Interviewer: The surface this nanobody covers is a patch of helices and adjoining loop on bacterioferritin from Betaproteobacteria.

The target sequence is: MTEKNTGGSPLAPAHQLLNELIGAFWSASIQHQTHLALISALGLTNLSNQMQAHISDEPLTLKTLTDRLLDIGGTPDFTIAQPRIGHTLRSILEADLQVQEAGLPVLNQAIETLVALRDATTRRLIEDVLVGEEAHLSWLKNELSLLDRMGESLYLSVRVSATTA

The starting nanobody is: DVQLVESGGGLVQPGGSLRLSCAASGFTSSINIMGWFRQAPGKEREFIGAIGIKSGPTWYAYSEKGRFTISRDNSKNTLYLQMNSLRPEDTAVYYCAARGLFSPPFWNGGYWGQGTLVTVSS

This is the structural model for those sequences.
């Protein structure tokens, strides 16, 4: 039995859009989880807790996008681009910022396409994703601004766990 | 076939200005975003900014806000990058990119030009 249930209106452009976004979000999520582990290994417990708060819903988001793809008769068929892994505090934050900044136009243009396709349900889901991505972007900008203004030594001193529990 | 050809690179002194062009051809109706990237020697390719082809909004990387301006001439199908107050750290190969809804994730599977070299030194 097929997983399709489209009511007779398969949306090939929407299928391709969702597959693109699912693959991109998997790549970003792999990057975020890797960076979370690297920051934790540096003993920056305060920072890693803040990072976790911005990325903890990503598995649910990926399922929600995949569920929508299936609901409109699509088949999961995506590729996952190589994540960009930083190896220092600054390069970790900059790599995450780059992914968020490069992705913002893609999400906005996807919404414009979905308006043209009159797929309001998918549009709403992508709008919800965009809201979350903009919040994460704002946090990254603020952290990099703080790193710039404080300098790395002072930035680290207020984010280093004084003791492991 | 989508083709992107950058031009306008060259040697410029610190504090100077330069305008890059990207001539685009072969676009299908599915192409909806163009953007600028750069890559300095030994560094990863870096997002500079993007513009929507149909609606025209622009997005800029945090680090480049205020010095660089992206624009597009729809009648000539040409993307521009105006760079002001140039610094030696802006030395890089600058790439024009385009993608549509149906391209592989983000920019990696989009269409890319061959790049134009910008060198900022005294």
């Amino acid at each position: 039995m097929t997983e399709k249930n489209t009511g007779g209106s398969p949306l090939a452009p929407a299928h391709q859009l969702l597959n693109e976004l699912i693959g991109a979000f998997w790549s970003a999520s792999i990057q975020h989880q890797t960076h979370l582990a690297l920051i934790s290994a540096l003993g920056l417990t305060n920072l890693s807790n803040q990072m976790q708060a911005h990325i903890s819903d990503e598995p649910l988001t990926l399922k929600t996008l995949t569920d929508r793809l299936l609901d409109i008769g699509g088949t999961p068929d995506f590729t996952i681009a190589q994540p960009r892994i930083g190896h220092t505090l600054r390069s970790i934050l900059e790599a995450d910022l780059q992914v968020q900044e490069a992705g913002l136009p893609v999400l906005n243009q996807a919404i414009e396409t979905l308006v043209a396709l009159r797929d309001a349900t998918t549009r709403r889901l992508i709008e919800d994703v965009l809201v979350g991505e903009e919040a994460h972007l704002s946090w990254l900008k603020n952290e990099l601004s703080l790193l710039d203004r404080m300098g790395e030594s002072l930035y680290l001193s207020v984010r280093v766990s004084a003791t492991t529990a | 076939d989508v083709q992107l050809v950058e031009s306008g690179g060259g040697l410029v002194q610190p504090g100077g200005s330069l305008r890059l062009s990207c001539a685009a051809s072969g676009f299908t109706s599915s192409i909806n975003i163009m953007g600028w990237f750069r890559q300095a020697p030994g560094k990863e390719r870096e997002f500079i900014g993007a513009i929507g082809i149909k609606s025209g909004p622009t997005w800029y990387a945090y680090s480049e806000k205020g010095r660089f301006t992206i624009s597009r001439d729809n009648s000539k199908n040409t993307l521009y990058l105006q760079m002001n107050s140039l610094r030696p750290e802006d030395t890089a190969v600058y790439y024009c990119a385009a993608r549509g809804l149906f391209s592989p994730p983000f920019w990696n599977g989009g269409y890319w030009g061959q790049g134009t070299l910008v060198t900022v030194s005294s």

Designer: The structures and binding effects are all computed, with no experimental measurements behind them. Numbering runs sequentially along each chain, without an antibody scheme. Every mutation is in the binder, and each variant is compared with the current lead, initially the starting nanobody.

Interviewer: In CDR3, Leu101 rests against target Leu17 and Thr113. Is Leu101→Ser an improvement or a regression?

Designer: Neither; predicted binding is on par, so the lead stays. Serine hydrogen-bonds to target Thr113, perhaps offsetting the lost hydrophobic contact.

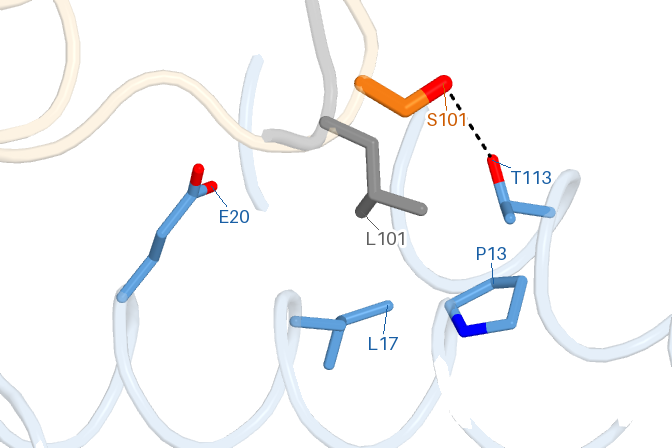
Leu101→Ser, with the old side chain gray, the new one orange, and target Pro13, Leu17, Glu20 and Thr113 blue. In every panel, a dashed line is a polar contact in that particular model; the text goes by what most predictions agree on, which may be fewer bonds.

Interviewer: In CDR2, Ser55 grazes target Gln109 and Glu112, while Trp59 covers target Leu104, Pro105, Asn108 and Gln109. With Ser55→Lys/Trp59→Ser, do we lose affinity?

Designer: Yes, predicted affinity falls, and no reliable binding arrangement emerges. Losing the broad ring is a plausible cause, though lysine may contribute.

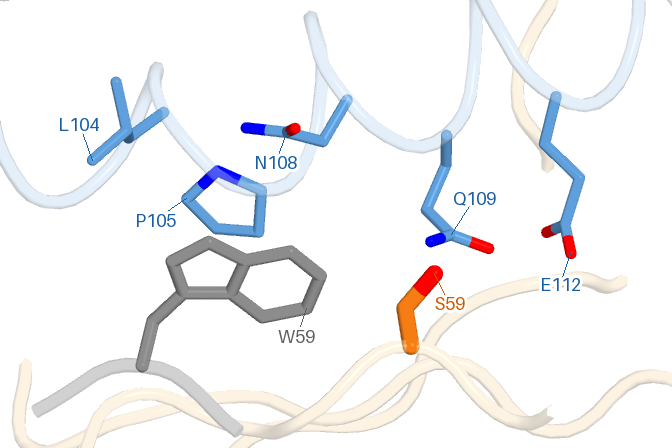
Trp59→Ser overlaid on the lead's pose, with target Leu104, Pro105, Asn108, Gln109 and Glu112.

Interviewer: CDR2's Ala50, like Trp59, touches target Pro105. True or false: Ala50→Val/Trp59→Asn strengthens binding.

Designer: False; modelled binding weakens, and the binder's placement is uncertain. Valine might crowd the proline, or asparagine might cover too little of it.

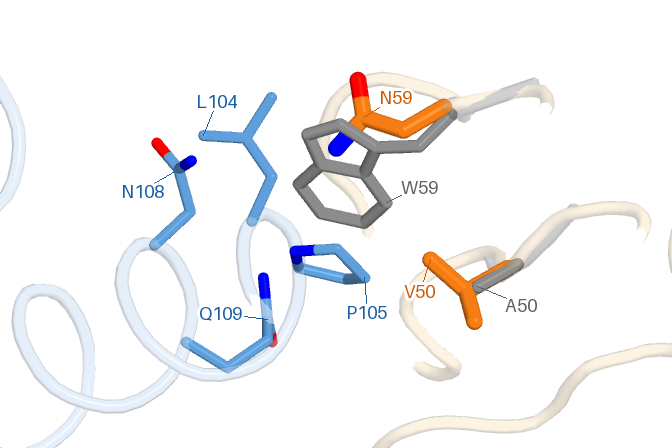
Ala50→Val/Trp59→Asn overlaid on the lead's pose, with target Leu104, Pro105, Asn108 and Gln109.

Interviewer: Trp107 in CDR3 lies against target Ala102 and hydrogen-bonds to its backbone. How would Trp107→Ile change the interaction?

Designer: It is predicted to weaken it. There is no dependable structure, but isoleucine lacks both the flat ring and its hydrogen-bond donor, which probably matters.

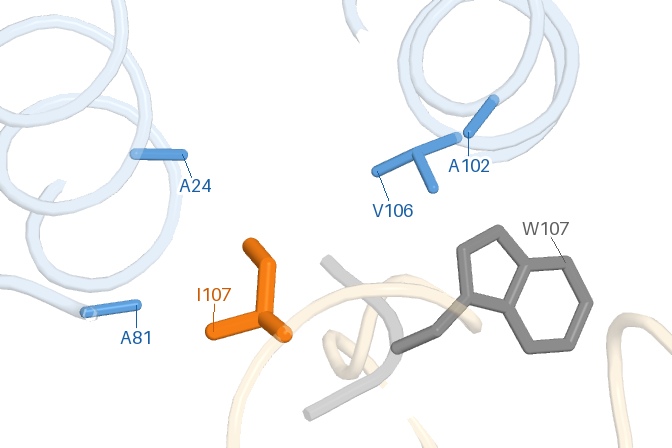
Trp107→Ile overlaid on the lead's pose, with target Ala24, Ala81, Ala102 and Val106.

Interviewer: Its neighbour Phe106 contacts target Ala24, Gly103 and Val106. Does Phe106→Pro make a better binder?

Designer: No, a worse one in the prediction, with no settled pose. Those small target residues seem to leave room for a large ring, and proline may also distort the loop.

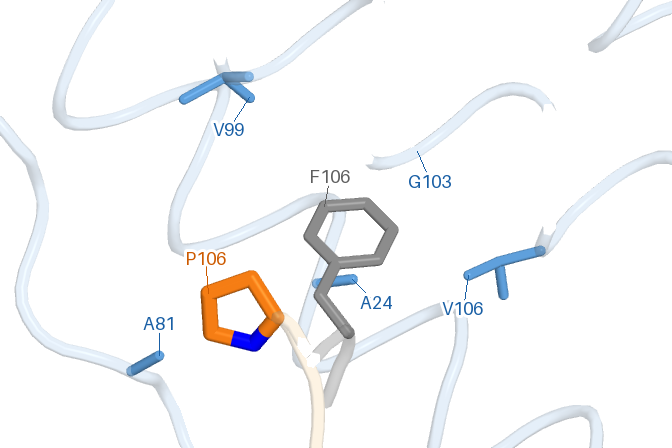
Phe106→Pro with target Ala24, Ala81, Val99, Gly103 and Val106.

Interviewer: CDR1's Asn32 brushes target Gln109 and Thr113, and Trp59 covers the patch around target Pro105. Before I order Asn32→Ser/Trp59→Ile, does it hurt binding?

Designer: Yes, computed binding suffers, and the new contacts are unclear. Hydrophobicity alone may be insufficient at position 59, although this pair cannot separate the two mutations.

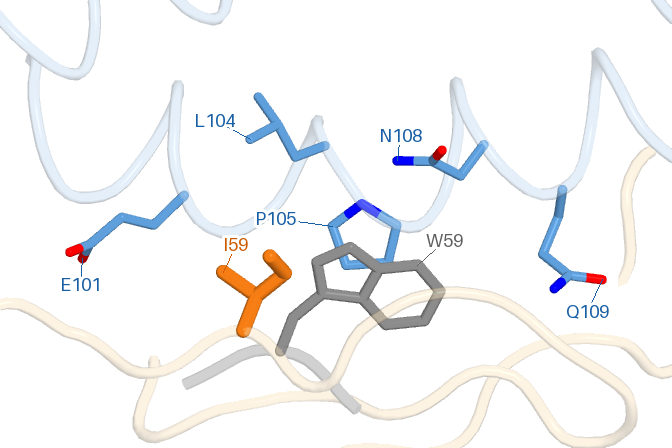
Trp59→Ile with target Glu101, Leu104, Pro105, Asn108 and Gln109.

Interviewer: In CDR3, Phe102 meets target Pro13 and Gln16, and Ser103 skims target Glu20. Is Phe102→Tyr/Ser103→Ala a step forward or back?

Designer: Neither; it is predicted to bind comparably, and the lead stands. Tyrosine keeps target Pro13, alanine still skims Glu20, and binder Leu101 loses target Leu17. These contacts appear fairly forgiving.

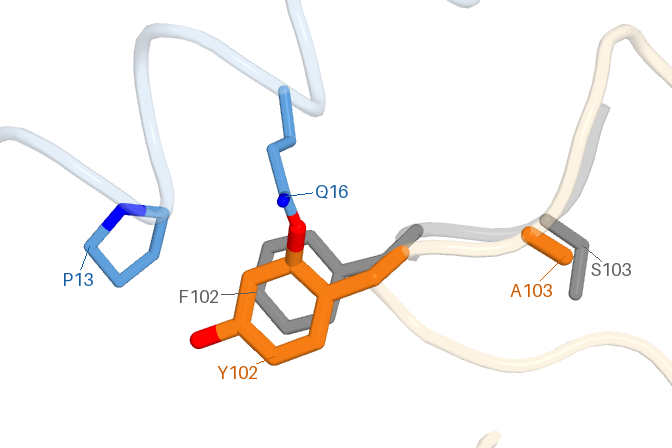
Phe102→Tyr/Ser103→Ala with target Pro13 and Gln16.

Interviewer: The binder's own Pro105, in CDR3, touches target Ala24, while Trp59 lies over target Leu104 and Pro105. Does Trp59→Glu/Pro105→His cost affinity?

Designer: Yes, expected affinity drops, without a trustworthy pose. A charge may suit that partly hydrophobic patch poorly, and histidine could also alter CDR3.

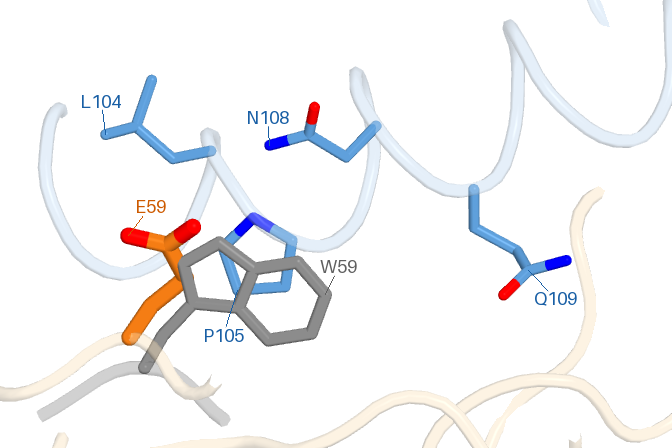
Trp59→Glu with target Leu104, Pro105, Asn108 and Gln109.

Interviewer: Return to Trp107, which holds target Ala102. True or false: Trp107→Arg strengthens binding.

Designer: False; predicted binding gets weaker, and the complex is poorly defined. Arginine can donate hydrogen bonds and isoleucine is hydrophobic, but this site seems to prefer both properties in one rigid ring system.

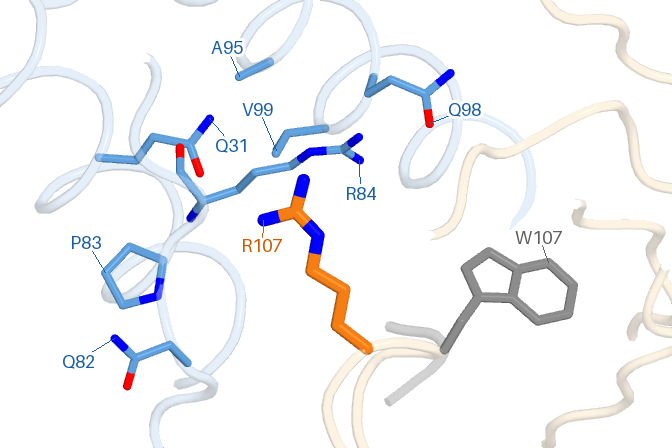
Trp107→Arg overlaid on the lead's pose, with target Gln31, Gln82, Pro83, Arg84, Ala95, Gln98 and Val99.

Interviewer: Ile33 in CDR1 sits against target Pro105, Val106 and Gln109. What would Ile33→Leu do to the interaction?

Designer: It is predicted to strengthen it greatly, and this variant becomes the current lead. Leucine touches the same residues, while binder Phe106 gains a backbone hydrogen bond with target Glu20. Moving the side chain's branch outward may ease the fit, though the contacts hardly explain so large a gain.

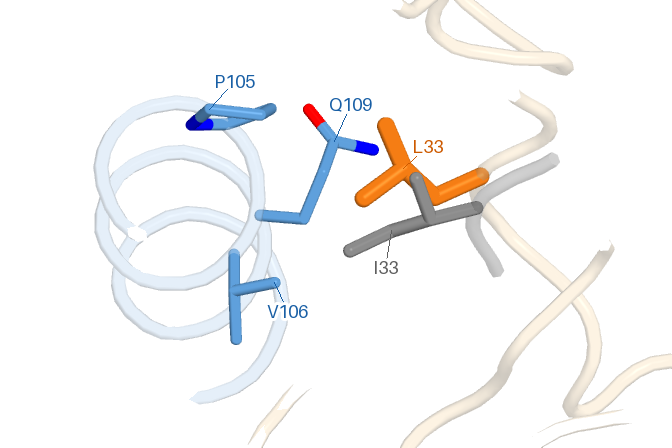
Ile33→Leu with target Pro105, Val106 and Gln109.

Interviewer: Asn32 now makes a backbone hydrogen bond with target Gln109. Does Asn32→Arg improve the binder?

Designer: No, it is modelled as a worse one. Arginine forms a salt bridge with target Glu112, but the Gln109 bond goes. Binder Phe106 also loses its bond to target Glu20, and framework Glu46 its contact with target Gln98. Accommodating the longer side chain may shift the binder.

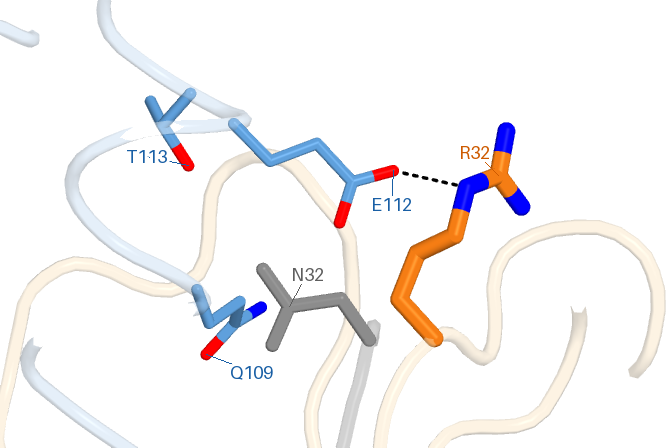
Asn32→Arg with target Gln109, Glu112 and Thr113.

Interviewer: In this lead, Trp59 covers target Leu104, Pro105 and Asn108. Before Trp59→Met goes on the order sheet, does it hurt?

Designer: Yes, predicted binding suffers badly, leaving no credible pose. This variant isolates position 59, and suggests that a flexible hydrophobic chain cannot replace a flat aromatic face.

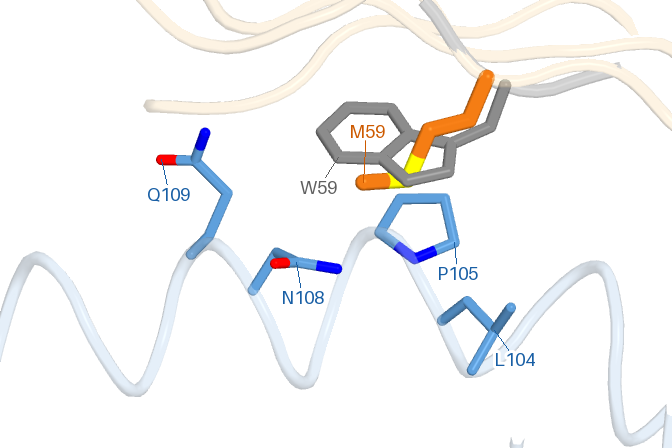
Trp59→Met with target Leu104, Pro105, Asn108 and Gln109.

Interviewer: Neither Ile53 nor Pro57 in CDR2 consistently touches the target. Is Ile53→Val/Pro57→Lys an improvement or a regression?

Designer: A predicted improvement, so both join Leu33 in the current lead. Valine makes no steady contact, and lysine only just reaches target Asn108. The contacts don't explain the gain, and neither mutation can be credited alone.

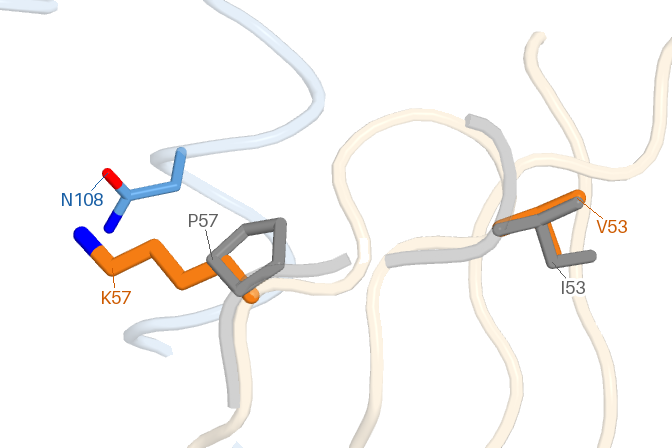
Ile53→Val/Pro57→Lys with target Asn108.

Interviewer: Asn32 retains its backbone bond with target Gln109, and Ser55 grazes target Glu112. If we make Asn32→Tyr/Ser55→Lys, do we lose affinity?

Designer: Yes, computed affinity falls sharply. The bond gives way to a faint contact with target Gln109, and lysine merely grazes Glu112. Bulk at position 32 may be unwelcome, as with arginine, but lysine could share the blame.

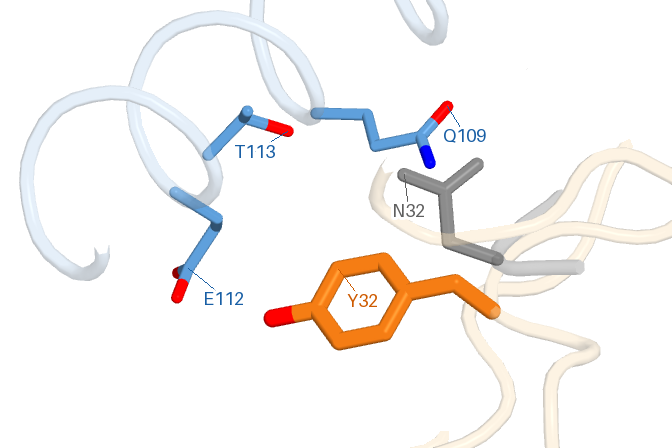
Asn32→Tyr with target Gln109, Glu112 and Thr113.

Interviewer: Binder Pro105 now lightly touches target Glu20 and Thr79. True or false: Pro105→Leu strengthens binding.

Designer: True, predicted binding improves, making this the current lead. Leucine settles against Thr79, Ile80 and Ala81 in the target's loop. That added packing apparently outweighs the backbone hydrogen bonds lost at binder Asn32 and Phe106.

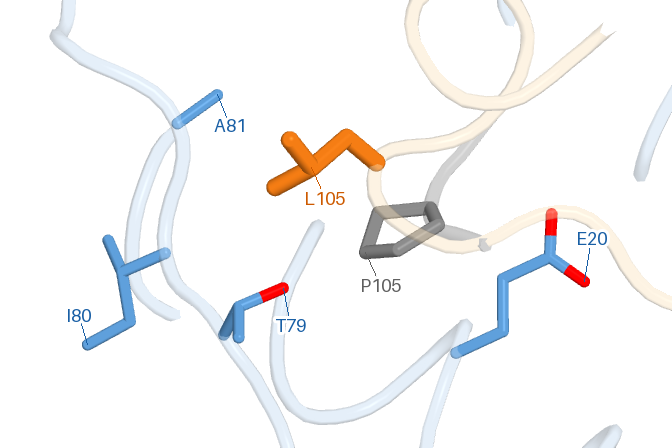
Pro105→Leu with target Glu20, Thr79, Ile80 and Ala81.

Interviewer: Here Phe102 leans on target Gln16 and Glu20. How would Phe102→Trp change the interaction?

Designer: The prediction is that it likely wouldn't, so phenylalanine stays. Tryptophan contacts target Gln16 and hydrogen-bonds to it, but leaves Glu20, while binder Asn32 loses its packing against target Gln109. Gains and losses may cancel.

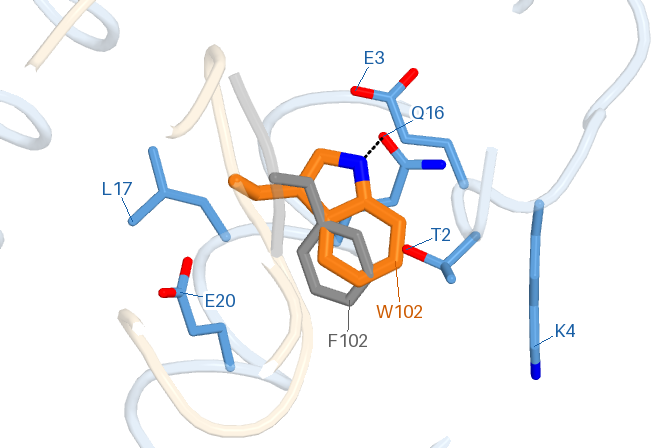
Phe102→Trp with target Thr2, Glu3, Lys4, Gln16, Leu17 and Glu20.

Interviewer: Ser103 has only a glancing contact with target Glu20. Does Ser103→Lys make a better binder?

Designer: No, it is expected to be worse. Lysine forms no salt bridge with that glutamate. Binder Glu44 gains one with target Arg84 and binder Phe106 regains its backbone bond, while binder Glu46 loses target Gln98. These contacts leave the decline unexplained.

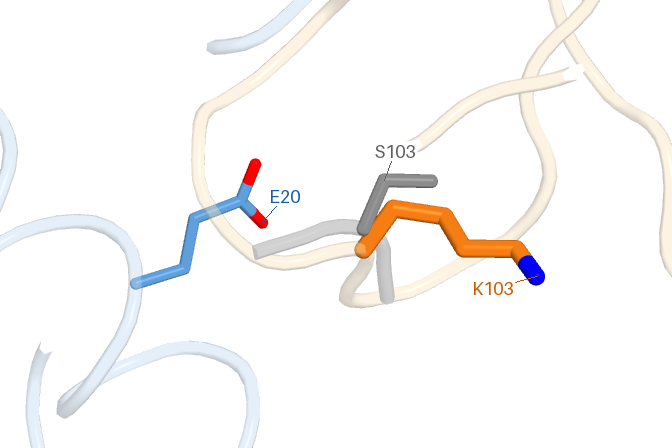
Ser103→Lys with target Glu20.

Interviewer: Trp59 still covers target Leu104, Pro105 and Asn108. Before I order Trp59→Tyr, does it hurt binding?

Designer: No, it is predicted to be essentially neutral, and the lead is unchanged. Tyrosine covers the same residues, supporting the idea that an aromatic face is what counts. Elsewhere, binder Glu44 gains a salt bridge with target Arg84, and binder Tyr62 a hydrogen bond with target Asp148.

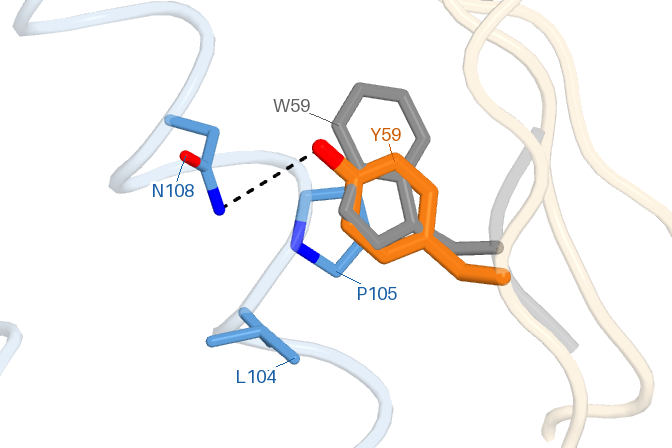
Trp59→Tyr with target Leu104, Pro105 and Asn108.

Interviewer: Which design comes out best overall?

Designer: The one carrying Ile33→Leu/Ile53→Val/Pro57→Lys/Pro105→Leu. It is predicted to bind far better than the start, with a confidently modelled interface.

Its sequence is: DVQLVESGGGLVQPGGSLRLSCAASGFTSSINLMGWFRQAPGKEREFIGAIGVKSGKTWYAYSEKGRFTISRDNSKNTLYLQMNSLRPEDTAVYYCAARGLFSPLFWNGGYWGQGTLVTVSS

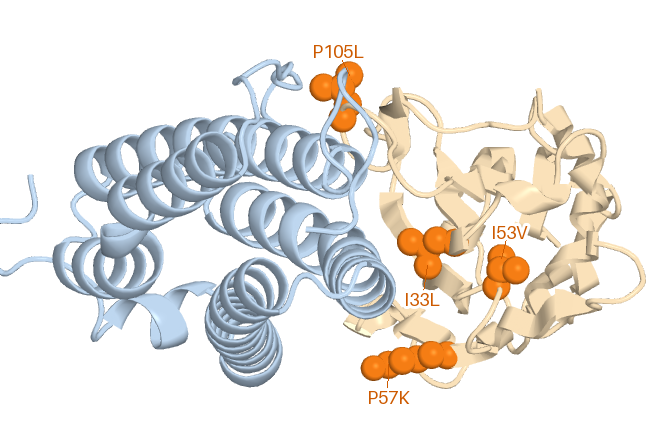
The final complex, with the target pale blue, the binder pale orange, and side chains that differ from the start as orange spheres.

Interviewer: What does this target want from a binder?

Designer: The predictions favor closely fitted hydrophobic cover for the helix around target Ala102, Pro105 and Val106. On the binder, that means leucine at 33, tryptophan or tyrosine at 59, phenylalanine at 106, and tryptophan at 107 with its bond to the target backbone. They also favor leucine at 105 to reach the target's loop, and Val53 with Lys57 as a pair.

Binder Arg99 forms a salt bridge with target Glu20, and framework residues 44 to 47 and Tyr62 extend the modelled interface, though no variant tests them. Binder position 101 tolerates serine, and 102 other aromatics.

The predictions argue against removing the aromatic rings at binder positions 59, 106 and 107, adding bulk at 32, or placing lysine at 103. They reward a side chain's fit more reliably than a positive charge placed near a target glutamate.